Reading a nanobody interface one step at a time

The target is a plasmid stabilization system protein from Terriglobia, possibly a single domain of it.

Target sequence: MKIEFLPRAEGDIIRQFRYYLVEQEAPMTAMRFREAVIESVKHLQPHPPIGSLFPGSIPGLRSWPVKGFEMIRIYYFEAPGCLRVVRVLHGKREVRRILKWEE

Starting nanobody, numbered sequentially along the chain: QVQLQESGGGLVQAGGSLRLSCAASGSIDRPLDTGWYRQAPGKQRELLASILNPDYTYYADSVKDRFTISRDNAKNTVYLQINSLKPEDTAVYYCNSFGKTKGWTLGDYWGQGTQVTVSS

Modelled complex:
Amino acid sequence: MKIEFLPRAEGDIIRQFRYYLVEQEAPMTAMRFREAVIESVKHLQPHPPIGSLFPGSIPGLRSWPVKGFEMIRIYYFEAPGCLRVVRVLHGKREVRRILKWEE
Amino acid sequence: QVQLQESGGGLVQAGGSLRLSCAASGSIDRPLDTGWYRQAPGKQRELLASILNPDYTYYADSVKDRFTISRDNAKNTVYLQINSLKPEDTAVYYCNSFGKTKGWTLGDYWGQGTQVTVSS
């Protein structure tokens, strides 16, 4: 099963990395966050349905917390032969943006 | 996939300079966020400098006035100029690139490293 990151998911990860690195001046946290996202997505890869269904406009969308950064969740769905990461967002506030102004 | 190859390391006297190169090859269709790290024996890997798209550069305080990161997109190469070298700069220097390459594949790519040894 392939892992694919949609452009907005890539942007989410990069933006959060820069937040830790630049605004928080926490390079170790920034490095750990990127690793944690990749580890968490690899954890989903063999068993995509373990994430909680997220009801909304995207059919089959699920979420899973980033290990060690549990306020940040990976939003994804399963397509034939791949797991597609749609967004990587902080909890309640970012999810409302997805439902209202995002694809 | 993307392969990263570091070069430009070696033995240098304290106060000297080296220019490290990180050449990227493979399935590259756009510049990636790239950083230089180092790791001395028995120590944690530390981030020294990053060049982040589109135009942001980061430097660790320990190297801020001595190191300069730059990029040549035509050659898919990121450089680290390391000046005024001290014995405590002795380490293996690694480059890392992160981001989406061909299609929707996201990658975290590391080179094999280049040794920098600074003698007093």

Every structure here is a computed model, and every binding outcome is a prediction drawn from such models, not a measurement.

Step 1. Is the target predicted to be bound less tightly after N53Y + Y58H?

Result: Yes, less tightly. In the starting binder's CDR2, Asn53 makes a backbone hydrogen bond to target Arg18, and Tyr58 rests against target Leu21. The variant has no reliable modelled pose. A smaller, more polar histidine may cover leucine poorly, but the two edits cannot be judged separately.

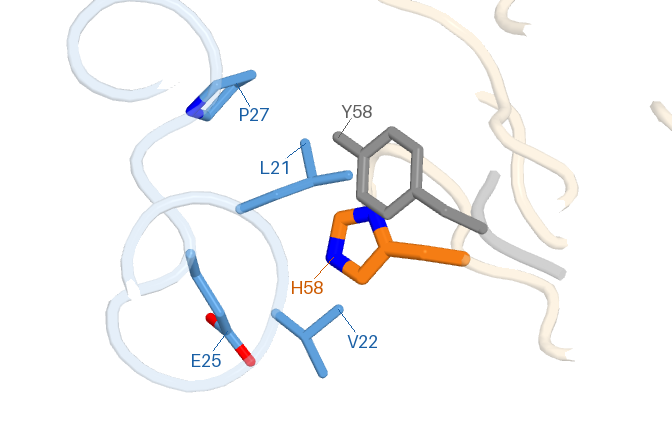
Y58H near target Leu21, Val22, Glu25 and Pro27, with the old side chain gray, the new one orange and target residues blue. The close-ups each come from a single predicted structure, whose polar contacts are dashed; a bond that most other predictions lack is treated as absent in the text.

Step 2. Does L52F + G99H hurt the binder's predicted binding?

Result: Yes, it hurts. Binder Leu52 in CDR2 lies against target Arg18, while Gly99 in CDR3 only grazes target Glu10. Both edits add bulk, which could crowd the interface, though the new pose is too uncertain to show this.

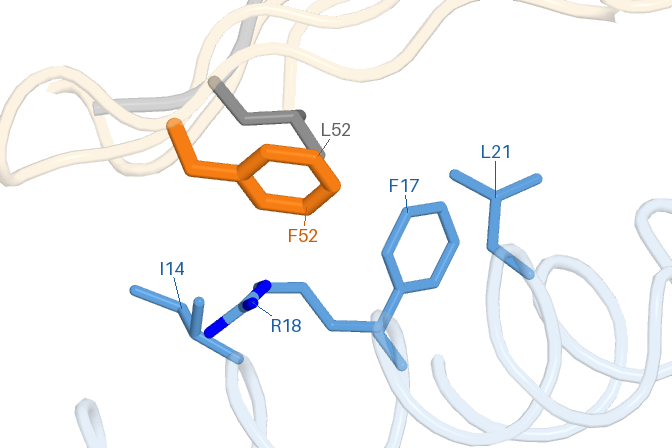
L52F beside target Ile14, Phe17, Arg18 and Leu21.

Step 3. Is Y58I + F98D expected to be affinity-enhancing, affinity-reducing or affinity-neutral?

Result: Affinity-reducing. Binder Tyr58 covers target Leu21, and Phe98 in CDR3 sits against target Ile13, Ile14 and Arg34. No dependable pose emerges. Putting a charged aspartate beside two isoleucines is plausibly costly, although losing the ring at 58 may also matter.

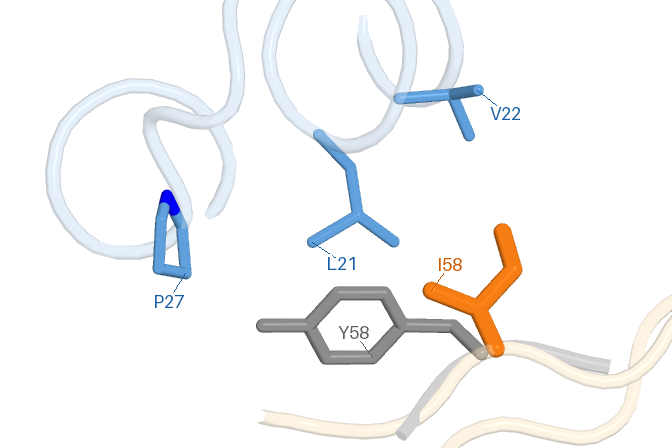
Y58I near target Leu21, Val22 and Pro27, with the variant laid onto the earlier pose.

Step 4. Will the modelled grip on the target be looser after K100I + L106W?

Result: Yes, much looser. In the binder's CDR3, Lys100 touches target Glu10 and bonds to it through the backbone, and Leu106 meets target Phe5 and Glu10. The variant cannot be placed with confidence. Tryptophan may be too large for the leucine's spot, but either edit could be responsible.

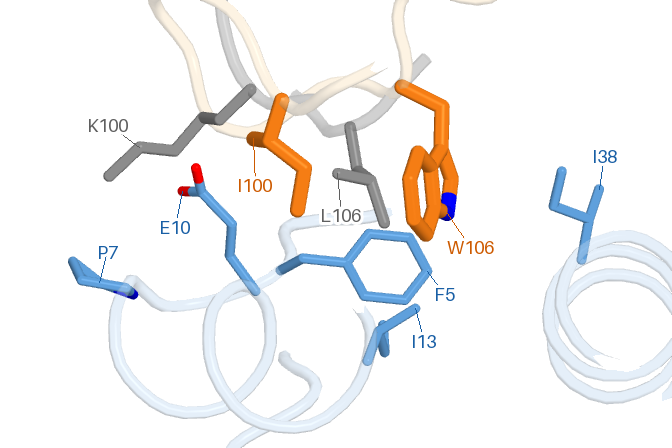
K100I + L106W among target Phe5, Pro7, Glu10, Ile13 and Ile38.

Step 5. Does Y58A + L106V harm predicted binding?

Result: Yes, severely. Both edits shorten binder side chains that contact hydrophobic groups, Tyr58 at target Leu21 and Leu106 at target Phe5. The smaller replacements may leave gaps at both sites, though there is no trustworthy pose to confirm it.

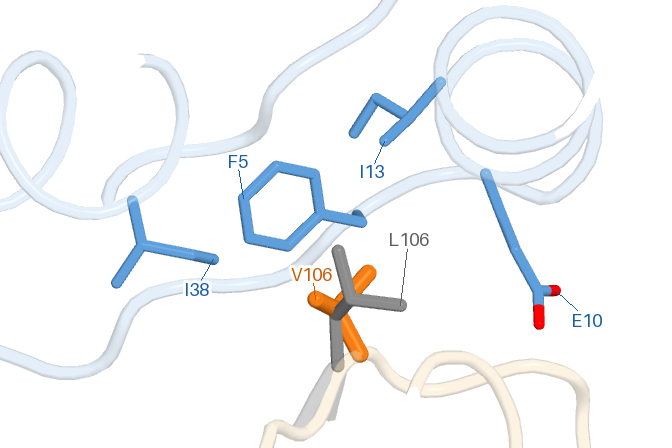
L106V near target Phe5, Glu10, Ile13 and Ile38, with the variant laid onto the earlier pose.

Step 6. How does the prediction class D33Q + Y58G: affinity-enhancing, affinity-reducing or affinity-neutral?

Result: Affinity-reducing. Binder Asp33 in CDR1 forms a salt bridge with target Arg18, which neutral glutamine cannot reproduce. Glycine at 58 leaves no side chain to cover target Leu21. Either loss could contribute, and the pose is again unresolved.

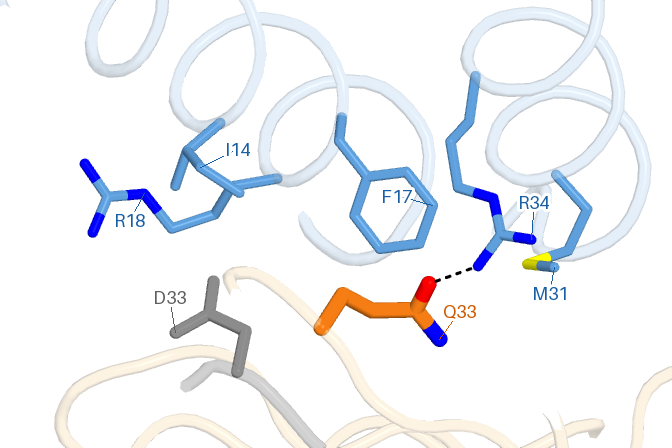
D33Q near target Ile14, Phe17, Arg18, Met31 and Arg34.

Step 7. Is the target predicted to be held less tightly after D108S?

Result: No, more tightly. Binder Asp108 in CDR3 had a salt bridge with target Arg34, whereas Ser108 hydrogen-bonds to the neighbouring Glu35. Binder Leu52 also gains contact with target Phe17, and Trp110 with target Met31. A small neutral hydroxyl probably suits this spot because it can bond to Glu35, which an aspartate would repel. The variant becomes the running best.

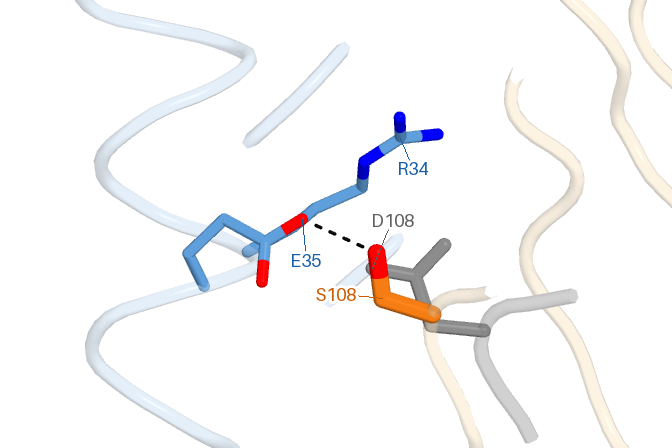
D108S beside target Arg34 and Glu35.

Step 8. Does G103L + S108D hurt binding in the model?

Result: Yes, greatly. Binder Ser108 bonds to target Glu35, Gly103 in CDR3 has no consistent target contact, and the variant has no reliable pose. Restoring aspartate undoes the previous edit, yet the starting binder had a defined interface with it. Leu103 therefore probably adds trouble of its own, perhaps because the loop needs glycine's flexibility.

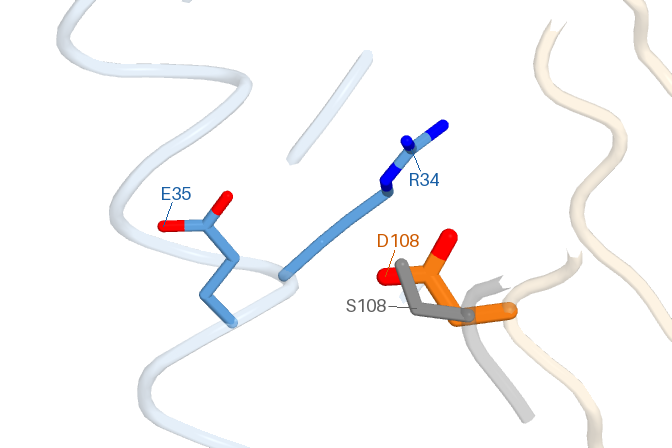
S108D beside target Arg34 and Glu35.

Step 9. Should Y56S be labelled affinity-enhancing, affinity-reducing or affinity-neutral in the prediction?

Result: Affinity-reducing. Binder Tyr56 in CDR2 leans on target Val22, while Ser56 makes no lasting contact. Further away, binder Trp104 loses its contact with target Glu4. This single edit suggests that position 56 needs a side chain large enough to reach the helix.

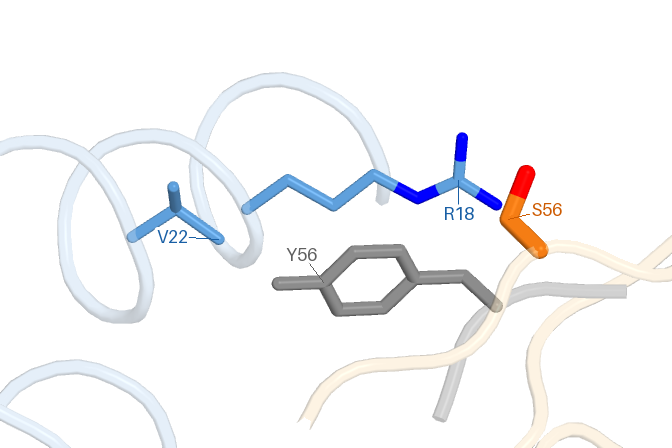
Y56S near target Arg18 and Val22.

Step 10. Is the target expected to be bound less tightly after L106E?

Result: Yes, far less tightly. Binder Leu106 sits against target Phe5 and Glu10, and with glutamate there the pose becomes uncertain. A negative charge probably fits badly between an aromatic ring and another acid. Here the loss can be assigned to position 106 alone.

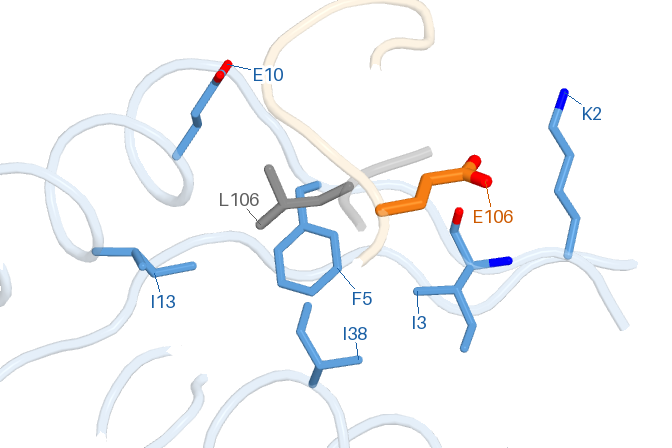
L106E near target Ile3, Phe5, Glu10, Ile13 and Ile38, with the variant laid onto the earlier pose.

Step 11. Does L52I + W104G weaken predicted binding?

Result: No, it helps. Binder Ile52 keeps the leucine's contacts with target Phe17 and Arg18 and adds Ile14. In CDR3, Trp104 had touched target Glu4 and Leu6 and bonded backbone to backbone with Phe5, whereas Gly104 only brushes target Ile3. Binder Thr105 now hydrogen-bonds to the Ile3 backbone, and Leu32 reaches target Ile14.

Removing the large ring may let the loop settle differently along the target's strand, while isoleucine may fit the helix better. Neither edit can take sole credit, and both join the running best.

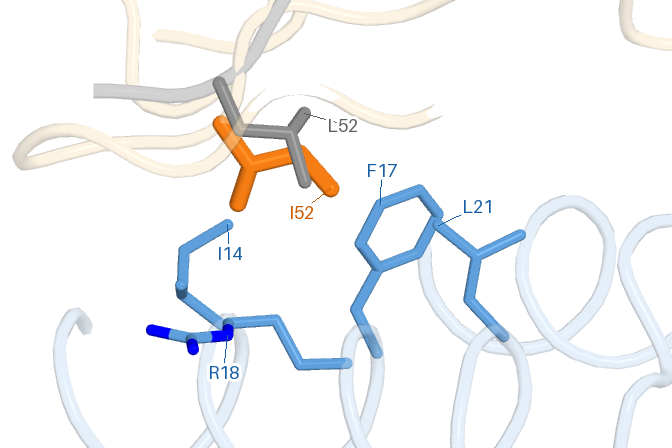
L52I beside target Ile14, Phe17, Arg18 and Leu21.

Step 12. Is D33G + F98W modelled as affinity-enhancing, affinity-reducing or affinity-neutral?

Result: Affinity-reducing. In the running best, binder Asp33 now touches target Phe17 and forms its salt bridge with Arg34, and glycine does neither. Binder Phe98 contacts target Ile13, Arg34 and Ile38, while Trp98 exchanges Ile38 for Phe17. Binder Ile52 also loses target Ile14. A new salt bridge from binder Arg30 to target Glu10 apparently cannot make up for these changes.

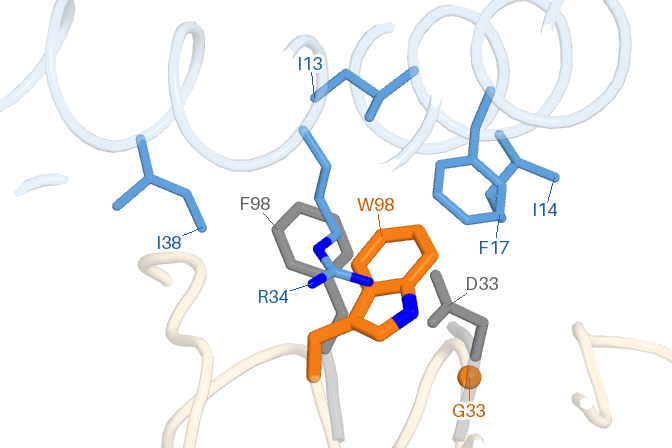
D33G + F98W among target Ile13, Ile14, Phe17, Arg34 and Ile38.

Step 13. Will the target be bound less tightly in the model after Y58E?

Result: Yes, less tightly. Binder Tyr58 covered target Leu21, but Glu58 meets target Pro27 instead and the whole pose shifts. Binder Leu32 trades target Glu10 and Ile14 for Phe17, and Asp33 moves from Phe17 to Met31. Together with the earlier edits at 58, this suggests that the tyrosine ring on Leu21 helps hold the binder in position.

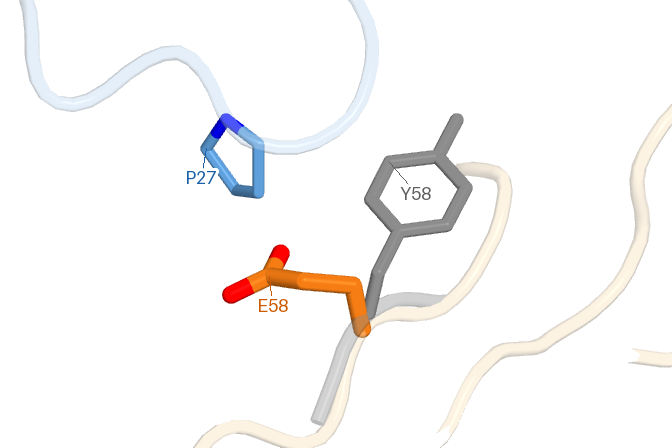
Y58E beside target Pro27, with the old binder laid onto the new pose.

Step 14. Does Y56S + F98G hurt the computed binding?

Result: Yes, it hurts. Binder Tyr56 spans target Arg18 and Val22, and serine keeps only Arg18. Gly98 gives up the phenylalanine's contacts with target Ile13 and Ile38 and scarcely reaches Arg34. Both edits strip away hydrophobic surface, but Y56S was already unfavourable alone, so the share due to F98G is unclear.

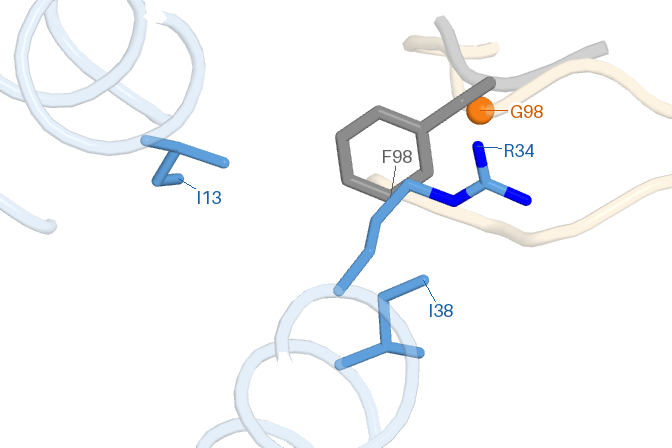
F98G near target Ile13, Arg34 and Ile38.

Step 15. Is K100I + G107D predicted to be affinity-enhancing, affinity-reducing or affinity-neutral?

Result: Affinity-enhancing. Binder Lys100 had touched target Phe5, bonded to its backbone and formed a salt bridge with Glu10. Ile100 keeps just the Phe5 contact, and binder Arg30 takes over the pairing with Glu10. In CDR3, Gly107 only skimmed target Ile38, whereas Asp107 forms a salt bridge with target Lys42.

Binder Tyr37 also gains a hydrogen bond to target Arg34, and Gly104 bonds to the Ile3 backbone as Thr105 lets go. Some contacts lapse, including binder Ile52 with target Ile14. The gain may come from adding a charge pair while Glu10 still has a partner, though the edits are not isolated. Both enter the running best.

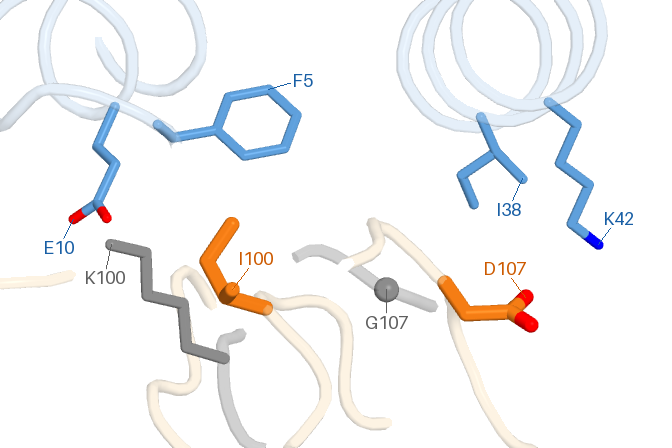
K100I + G107D among target Phe5, Glu10, Ile38 and Lys42.

Step 16. Is the target predicted to be bound less tightly after F98W + L106W?

Result: Yes, much less tightly. Binder Phe98 contacts target Ile13, Arg34 and Ile38, and Leu106 now nestles against target Phe5, Val37 and Ile38. No credible pose remains. Two larger rings may overfill this shared patch. Trp98 kept a pose in step 12, while both variants with Trp106 lost theirs, which casts more suspicion on position 106.

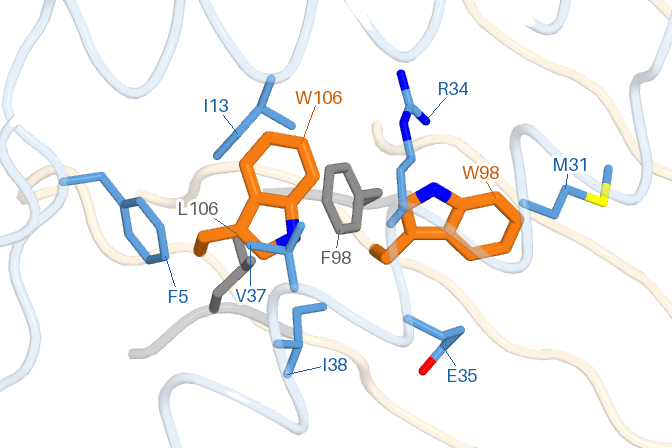
F98W + L106W among target Phe5, Ile13, Arg34, Val37 and Ile38.

The best design overall comes from step 15 and carries L52I + K100I + W104G + G107D + D108S. It is predicted to bind far better than the start, with a confidently modelled interface.

Final sequence: QVQLQESGGGLVQAGGSLRLSCAASGSIDRPLDTGWYRQAPGKQRELLASIINPDYTYYADSVKDRFTISRDNAKNTVYLQINSLKPEDTAVYYCNSFGITKGGTLDSYWGQGTQVTVSS

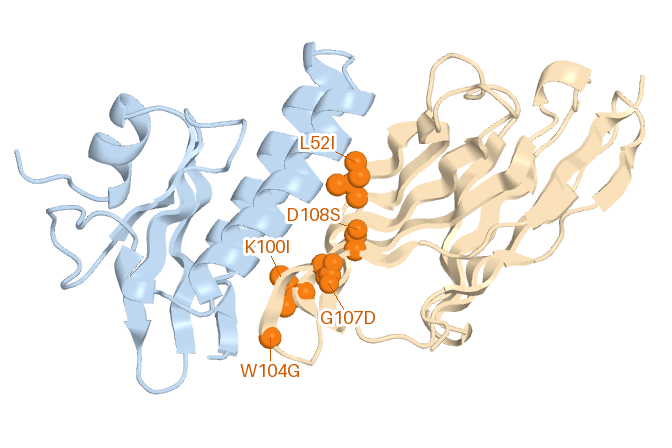
The final complex, with the target pale blue, the binder pale orange and side chains that differ from the start as orange spheres.

The predictions favor a binder that covers two largely hydrophobic areas. Target Phe5, Ile13, Val37 and Ile38 are met by binder Phe98, Ile100 and Leu106. Along the target helix from Ile14 to Val22, binder Leu32 and Ile52 supply aliphatic contacts, Tyr56 reaches Val22, and Tyr58 joins framework Leu47 on Leu21.

Around these areas, the models favor matched polar partners: binder Arg30 for target Glu10, Asp107 for Lys42, a neutral Ser108 for Glu35, and Asp33, Tyr37 and Asn96 for Arg34. Glycine at binder position 104 suits a backbone bond to target Ile3, with no large side chain needed.

The clearest things to avoid are an acid at binder position 58, 106 or 108 and a serine in place of Tyr56. Paired edits also argue, less directly, against resizing Phe98 or Leu106, removing the charge of Asp33, or adding bulk at Gly103.